# Two binder helices on a Tubby domain

A tyrosine in a surface loop, with several side chains of the starting binder gathered around it, is the landmark of this site. The target is a Tubby C-terminal domain-containing protein from Bacillales, possibly just one domain of it. Every structure and outcome here is computed; none is measured.

Target sequence: MEQFTYQVPEEMHISTIIPIINEQREAVFEIRKQQHKFLARFVHNTLRGGLPYSYKIANAYGKPLYTIVCAFPGIRYKLTDHLSSQTVPIASHRVHLIEKAYHFRLDNLEYSFEKDYKDVGYLKCNNKQVATVSMPIKTNISLFKKLELDTIIIKSTTQEVASLAAVLYHTFYYYDA

Starting binder: SIIIIILIIKVVKPKRKFRRFMRKFRRRFRRRNGGNNDISLIRLQIFENKIDIILEKIQLFFVKILKKNDKIEKKS

The minibinder has 76 residues. Helix 1 runs from target L47 and F72 past Y174 toward M135, and helix 2 returns past the landmark, target Y117, and on to R94 and P73. Each variant changes the current lead, the best design so far. Residues belong to the binder unless marked as the target's.

## 1. I9->Q + R16->K

In helix 1, I9 rests on target L47, and R16 hydrogen-bonds to the target backbone at G49 and L51. The variant is predicted to engage the target about as strongly as the starting design, which stays the lead. Q9 still meets target L47, while K16 moves to target Y53 and D176, perhaps offsetting the lost bonds.

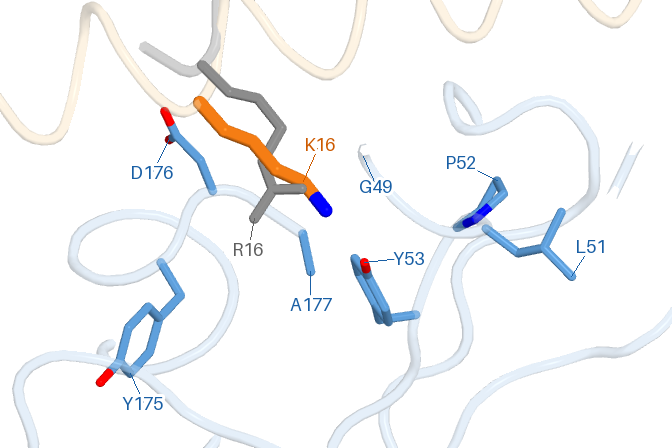
R16->K near target G49, L51, Y53 and D176, with the old side chain gray, the new one orange and target residues blue. Throughout, dashed lines are the polar contacts of just the one model drawn; only those that persist from model to model count as bonds in the text.

## 2. V12->N

V12, in helix 1, lies against target loop residues G50, L51 and P52. Set against the current lead, the variant has superior predicted binding and replaces it. N12 still touches target P52 and hydrogen-bonds to the backbone of target G50. A short amide probably suits this loop because it can pair with exposed peptide groups, as valine's side chain cannot.

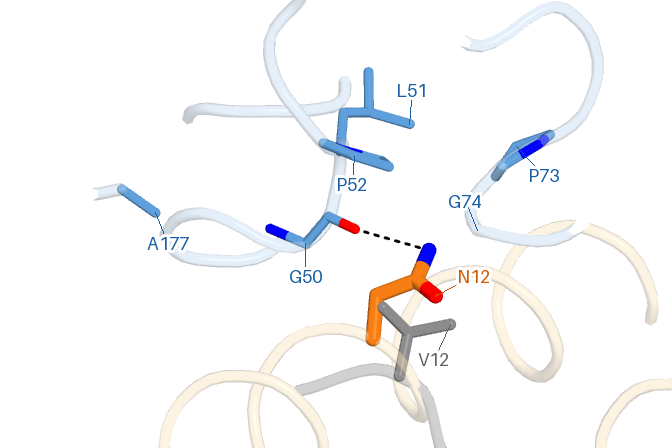
V12->N among target G50, L51, P52 and P73.

## 3. R31->A + E56->K

R31 in helix 1 grazes target I137, and E56 in helix 2 forms salt bridges with target R94 and K100. Taken together, the changes appear to disfavor modelled binding. Both new residues only brush the target. Reversing the charge beside a basic patch is the likelier cost, though it is not isolated.

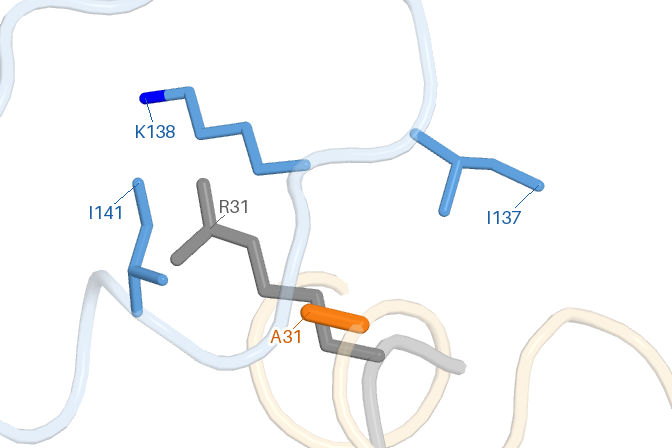
R31->A beside target I137, K138 and I141.

## 4. K15->R + G35->D + I53->Y

K15 in helix 1 and G35 in the connecting loop lack stable partners, while I53 in helix 2 leans on target R94. After these changes, the binder is expected to hold the target more tightly, and it becomes the current lead. D35 reaches target K118, and binder Y53 lies against target R94. An acid near lysine and an aromatic ring against arginine may each help, outweighing R15's closeness to positive target R94 and K100.

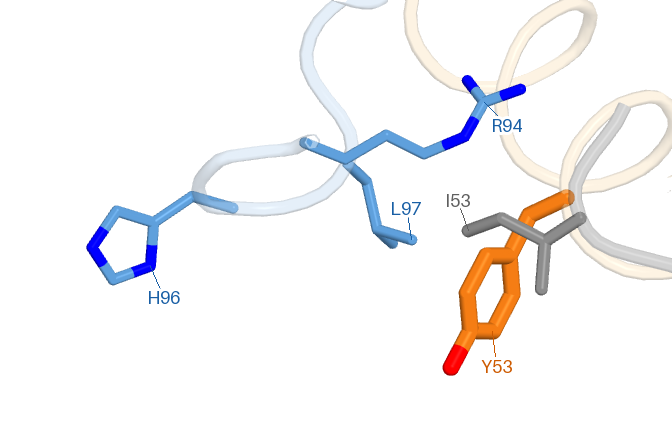
I53->Y beside target R94, H96 and L97.

## 5. N12->R + R16->A + R20->K

N12 hydrogen-bonds to the target backbone at G50, P73 and G74. R16 contacts target G50, D176 and A177, and R20 pairs with target D176. The predicted interaction suffers. R12 bonds to target G74 and Y77 but leaves G50, A16 touches target D176, and K20 loses the salt bridge. Either arginine's bulk at 12 or the lost bridge could be responsible.

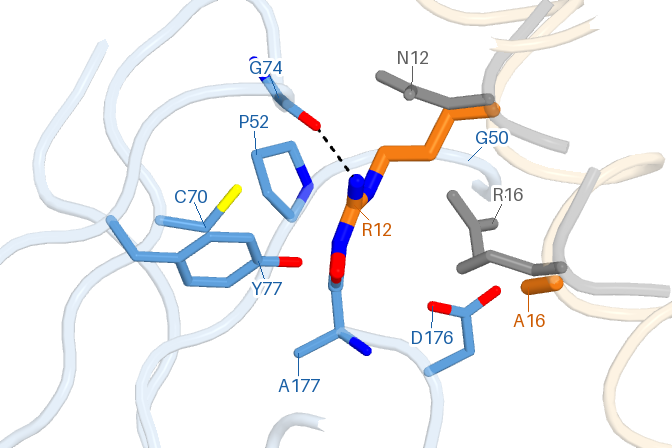
N12->R + R16->A near target G50, G74, Y77 and D176.

## 6. R15->D + R30->A + I42->F

R15 sits near target R94 and K100, R30 bonds to the backbone of target M135, and I42 touches target Y117. The variant is predicted to engage the target less strongly than the current lead. D15 finds no lasting partner, F42 stays on target Y117, and A30 keeps only a contact with target I137. Lost backbone bonds, from R30 and from N12 to target G50, may explain the decline.

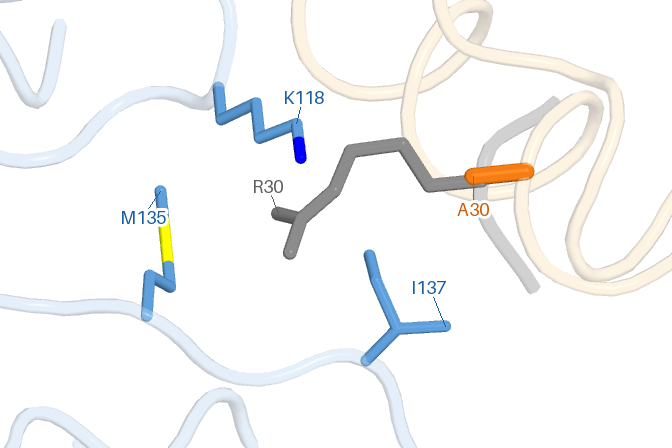
R30->A near target K118, M135 and I137.

## 7. R15->H + N49->E + Y53->A

R15 faces like charges, N49 in helix 2 bonds to the backbone of target L97, and binder Y53 covers target R94. Compared with the current lead, computed binding is inferior. H15 has no steady partner, E49 gains a salt bridge with target R94, and A53 still touches that arginine. The bridge apparently cannot repay the lost backbone bond and aromatic surface.

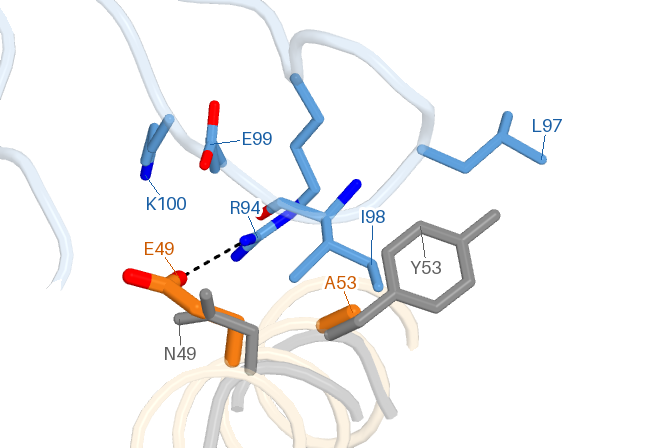
N49->E + Y53->A along target R94, L97 and I98.

## 8. N12->L + D38->F

N12 bonds to the target's loop backbones, while D38 in helix 2 hydrogen-bonds to target Y117 and pairs with target K118. Together, the changes appear to disfavor predicted binding strongly. L12 merely skims target G74, F38 keeps only nonpolar contact with target Y117, and I5 and I9 leave target F72. Probably one or both positions need polar groups that these hydrophobic replacements lack.

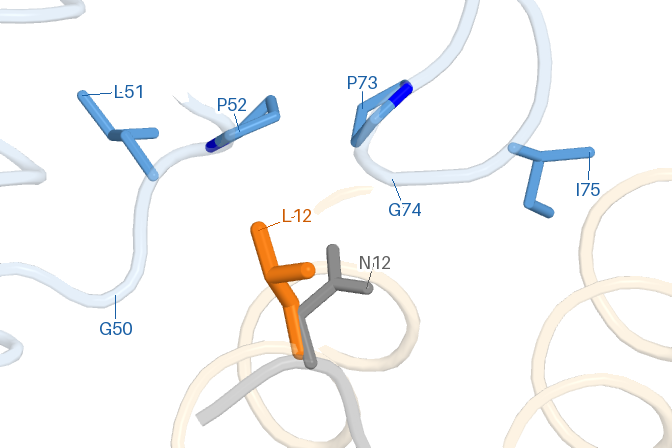
N12->L among target G50, P73 and G74.

## 9. R19->K + R23->E + D52->E

In helix 1, R19 pairs with target E99 and R23 lies on target Y174; in helix 2, D52 pairs with target R94. After the changes, the modelled binder holds on more loosely than the current lead. K19 shifts to target F172 and Y175, and E52 keeps its bridge. E23 hardly reaches the target's tyrosines, a plausible source of the loss.

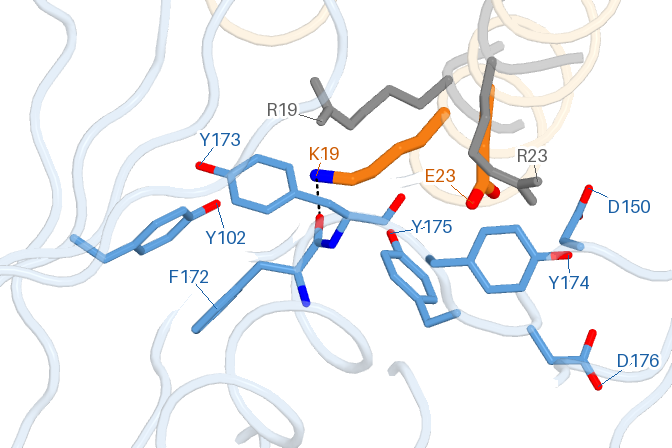
R19->K + R23->E near target F172, Y173, Y174 and Y175.

## 10. I6->F + R26->K

In helix 1, I6 grazes target L47, and R26 forms a salt bridge with target D119. The computed interaction suffers. F6 settles against target L47 and K26 keeps the bridge, so local contacts do not explain the result. Bridges lost elsewhere, to target E99 and D150, may contribute.

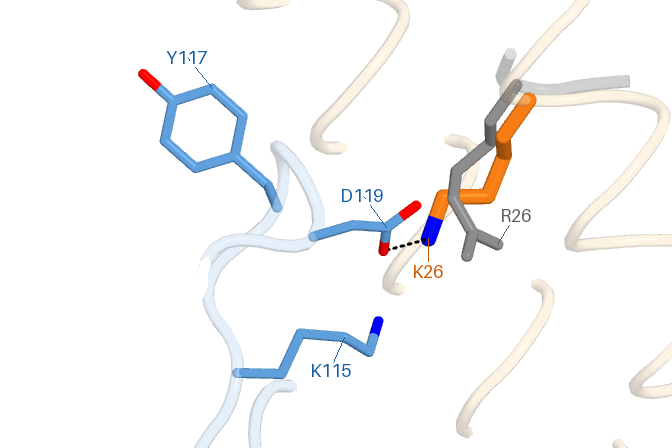
R26->K near target K115, Y117 and D119.

## 11. I8->V + R19->Y + D38->F

I8 touches target P73, R19 pairs with target E99, and D38 bonds to target Y117 and K118. The variant is expected to engage the target less strongly than the current lead. V8 meets target F72 and P73, and Y19 meets target Y173 and Y175. F38 again gives up aspartate's polar bonds, making it the likeliest cause.

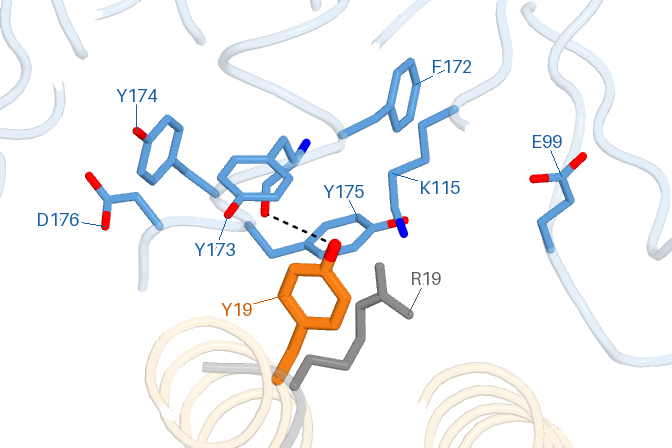
R19->Y near target E99, Y173 and Y175.

## 12. R23->Y + N49->Y + E56->L

R23 lies on target Y174, N49 bonds to the backbone of target L97, and E56 bridges target R94 and K100. Set against the current lead, predicted binding is far inferior. Y23 moves to target Y175, Y49 bonds to target R94 instead, and L56 only brushes target I75. As in variant 3, removing the acid at 56 probably hurts, perhaps compounded by the lost backbone bond.

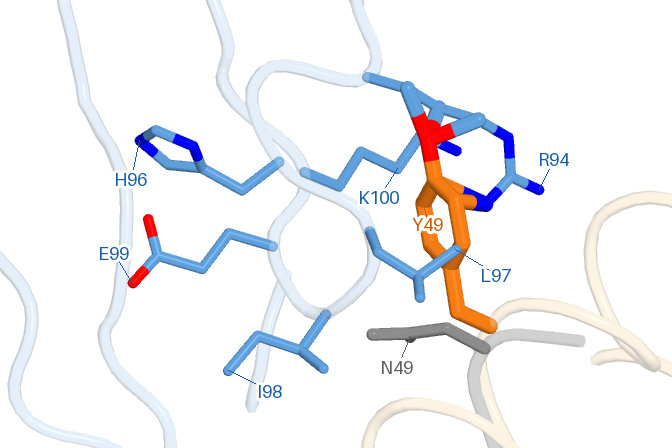
N49->Y along target R94, L97, I98 and E99.

## 13. K10->F + K13->L + K24->R

Along helix 1, K10 grazes target L47, K13 bonds to the backbone of target R48, and K24 grazes target E10. As a set, the changes appear to disfavor modelled binding. R24 gains a salt bridge with target E10, but neither F10 nor L13 makes a lasting contact. They seem to sacrifice a hydrogen bond without burying their hydrophobic surface in return.

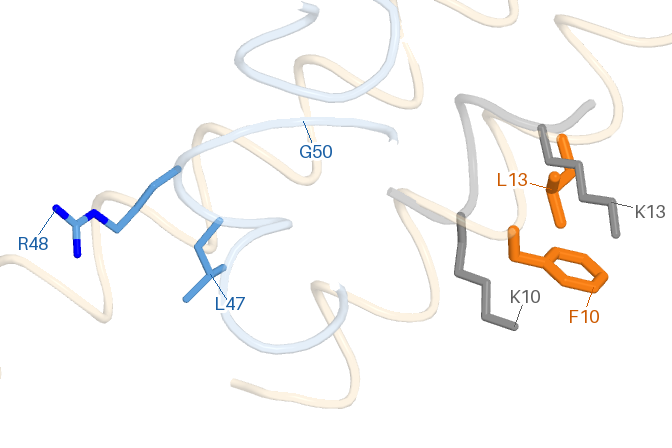
K10->F + K13->L near target L47, R48 and G50.

## 14. R16->A + R19->L

R16 contacts target G50, D176 and A177, and R19 pairs with target E99. After the changes, the binder is predicted to hold on more tightly, and it becomes the current lead. A16 and L19 both rest on target Y175, while R23 gains a bond to the backbone of target Y173. Compact nonpolar residues may let the helix seat better. Contact with target Y175 is no guarantee, since K19 and Y19 also made it, and A16 appeared in the unsuccessful variant 5.

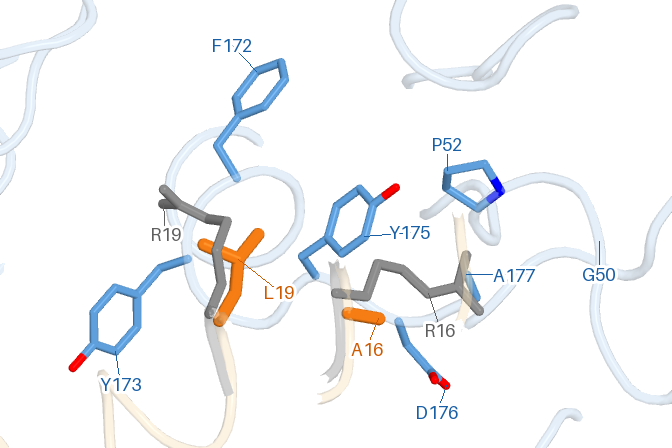
R16->A + R19->L near target Y173, Y175 and D176.

## 15. Q45->S + D70->E

In helix 2, Q45 bonds to the target backbone at I98 and Y117, while D70 has no stable partner. The predicted interaction is essentially unaffected, and the current lead stays. S45 touches target Y117 without those bonds, and E70 remains free, suggesting that some modelled hydrogen bonds add little.

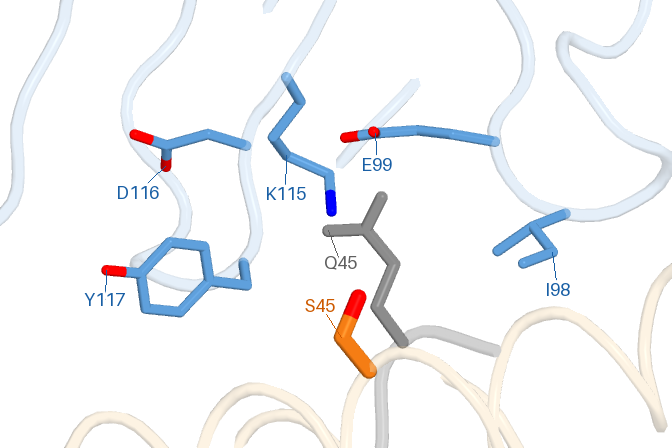
Q45->S near target I98 and Y117.

## 16. R27->Q + Q59->I

R27 in helix 1 pairs with target D150, and Q59 in helix 2 bonds to the backbone of target P73. The variant is predicted to engage the target about as strongly as the current lead, which is retained. Q27 touches target M135 and bonds to target Y173, while I59 rests on target P73 and I75. Gains and losses probably cancel.

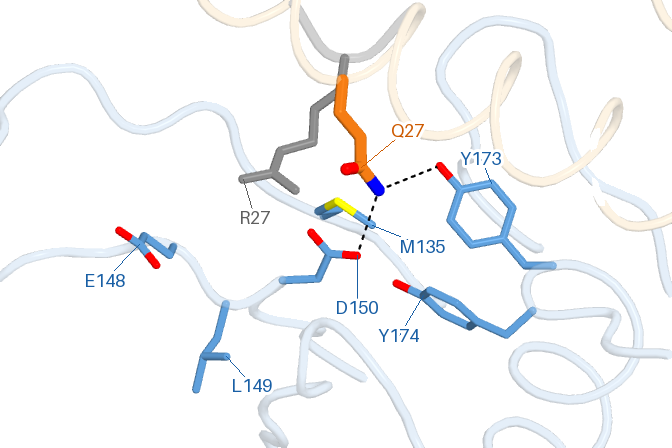
R27->Q near target M135, D150 and Y173.

## 17. I9->L + N12->Q + R26->K

I9 touches target G50 and F72, N12 bonds to the target backbone at G50 and P73, and R26 pairs with target D119. Against the current lead, computed binding is far inferior. L9 shifts to target L47 and P73, and K26 keeps its bridge. Q12 lies on target Y53 without the backbone bonds, suggesting that one extra methylene misplaces the amide, though the other changes may share the blame.

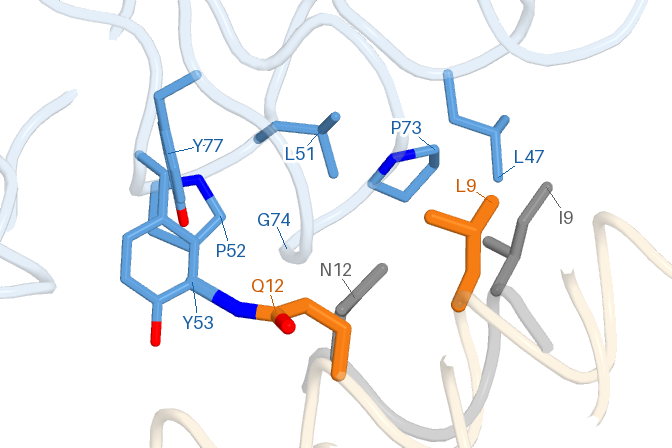
I9->L + N12->Q near target L47, P52, Y53 and P73.

## The resulting design

Variant 14 is the best overall, with a confidently modelled interface and far better predicted binding than the start. It carries V12->N + K15->R + R16->A + R19->L + G35->D + I53->Y.

Final binder: SIIIIILIIKVNKPRAKFLRFMRKFRRRFRRRNGDNNDISLIRLQIFENKIDYILEKIQLFFVKILKKNDKIEKKS

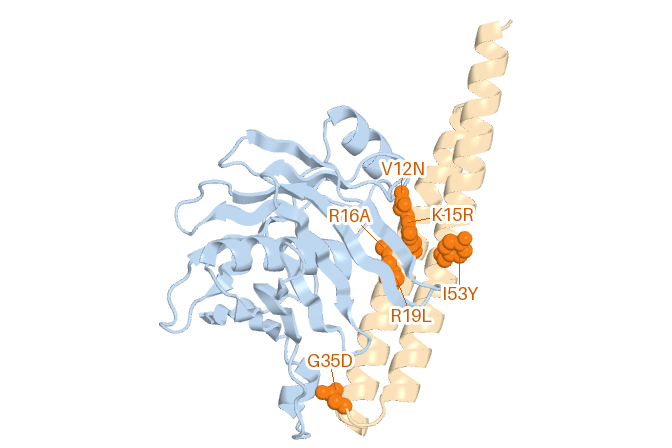
The final complex, with the target pale blue, the binder pale orange and side chains that differ from the start as orange spheres.

## What this target wants

On helix 1, the predictions favor asparagine at 12 against the target's loop backbones, the only change tested alone. They also favor alanine at 16 together with leucine at 19 over target Y175. Isoleucines at 8 and 9 cover target F72, and arginines at 23, 26 and 30 meet target Y173, D119 and M135, respectively.

In the loop and helix 2, the favored design places aspartates at 35 and 38 by target K118, hydrophobic residues at 41 and 42 on target Y117, and asparagine at 49 by target I98. Acids at 52 and 56 and tyrosine at 53 surround target R94. Positions 27, 45 and 59 look more tolerant.

Judging from combined changes, the predictions favor avoiding longer or nonpolar residues at 12, hydrophobic residues at 10 and 13, phenylalanine at 38, and loss of the amide at 49 or the acid at 56.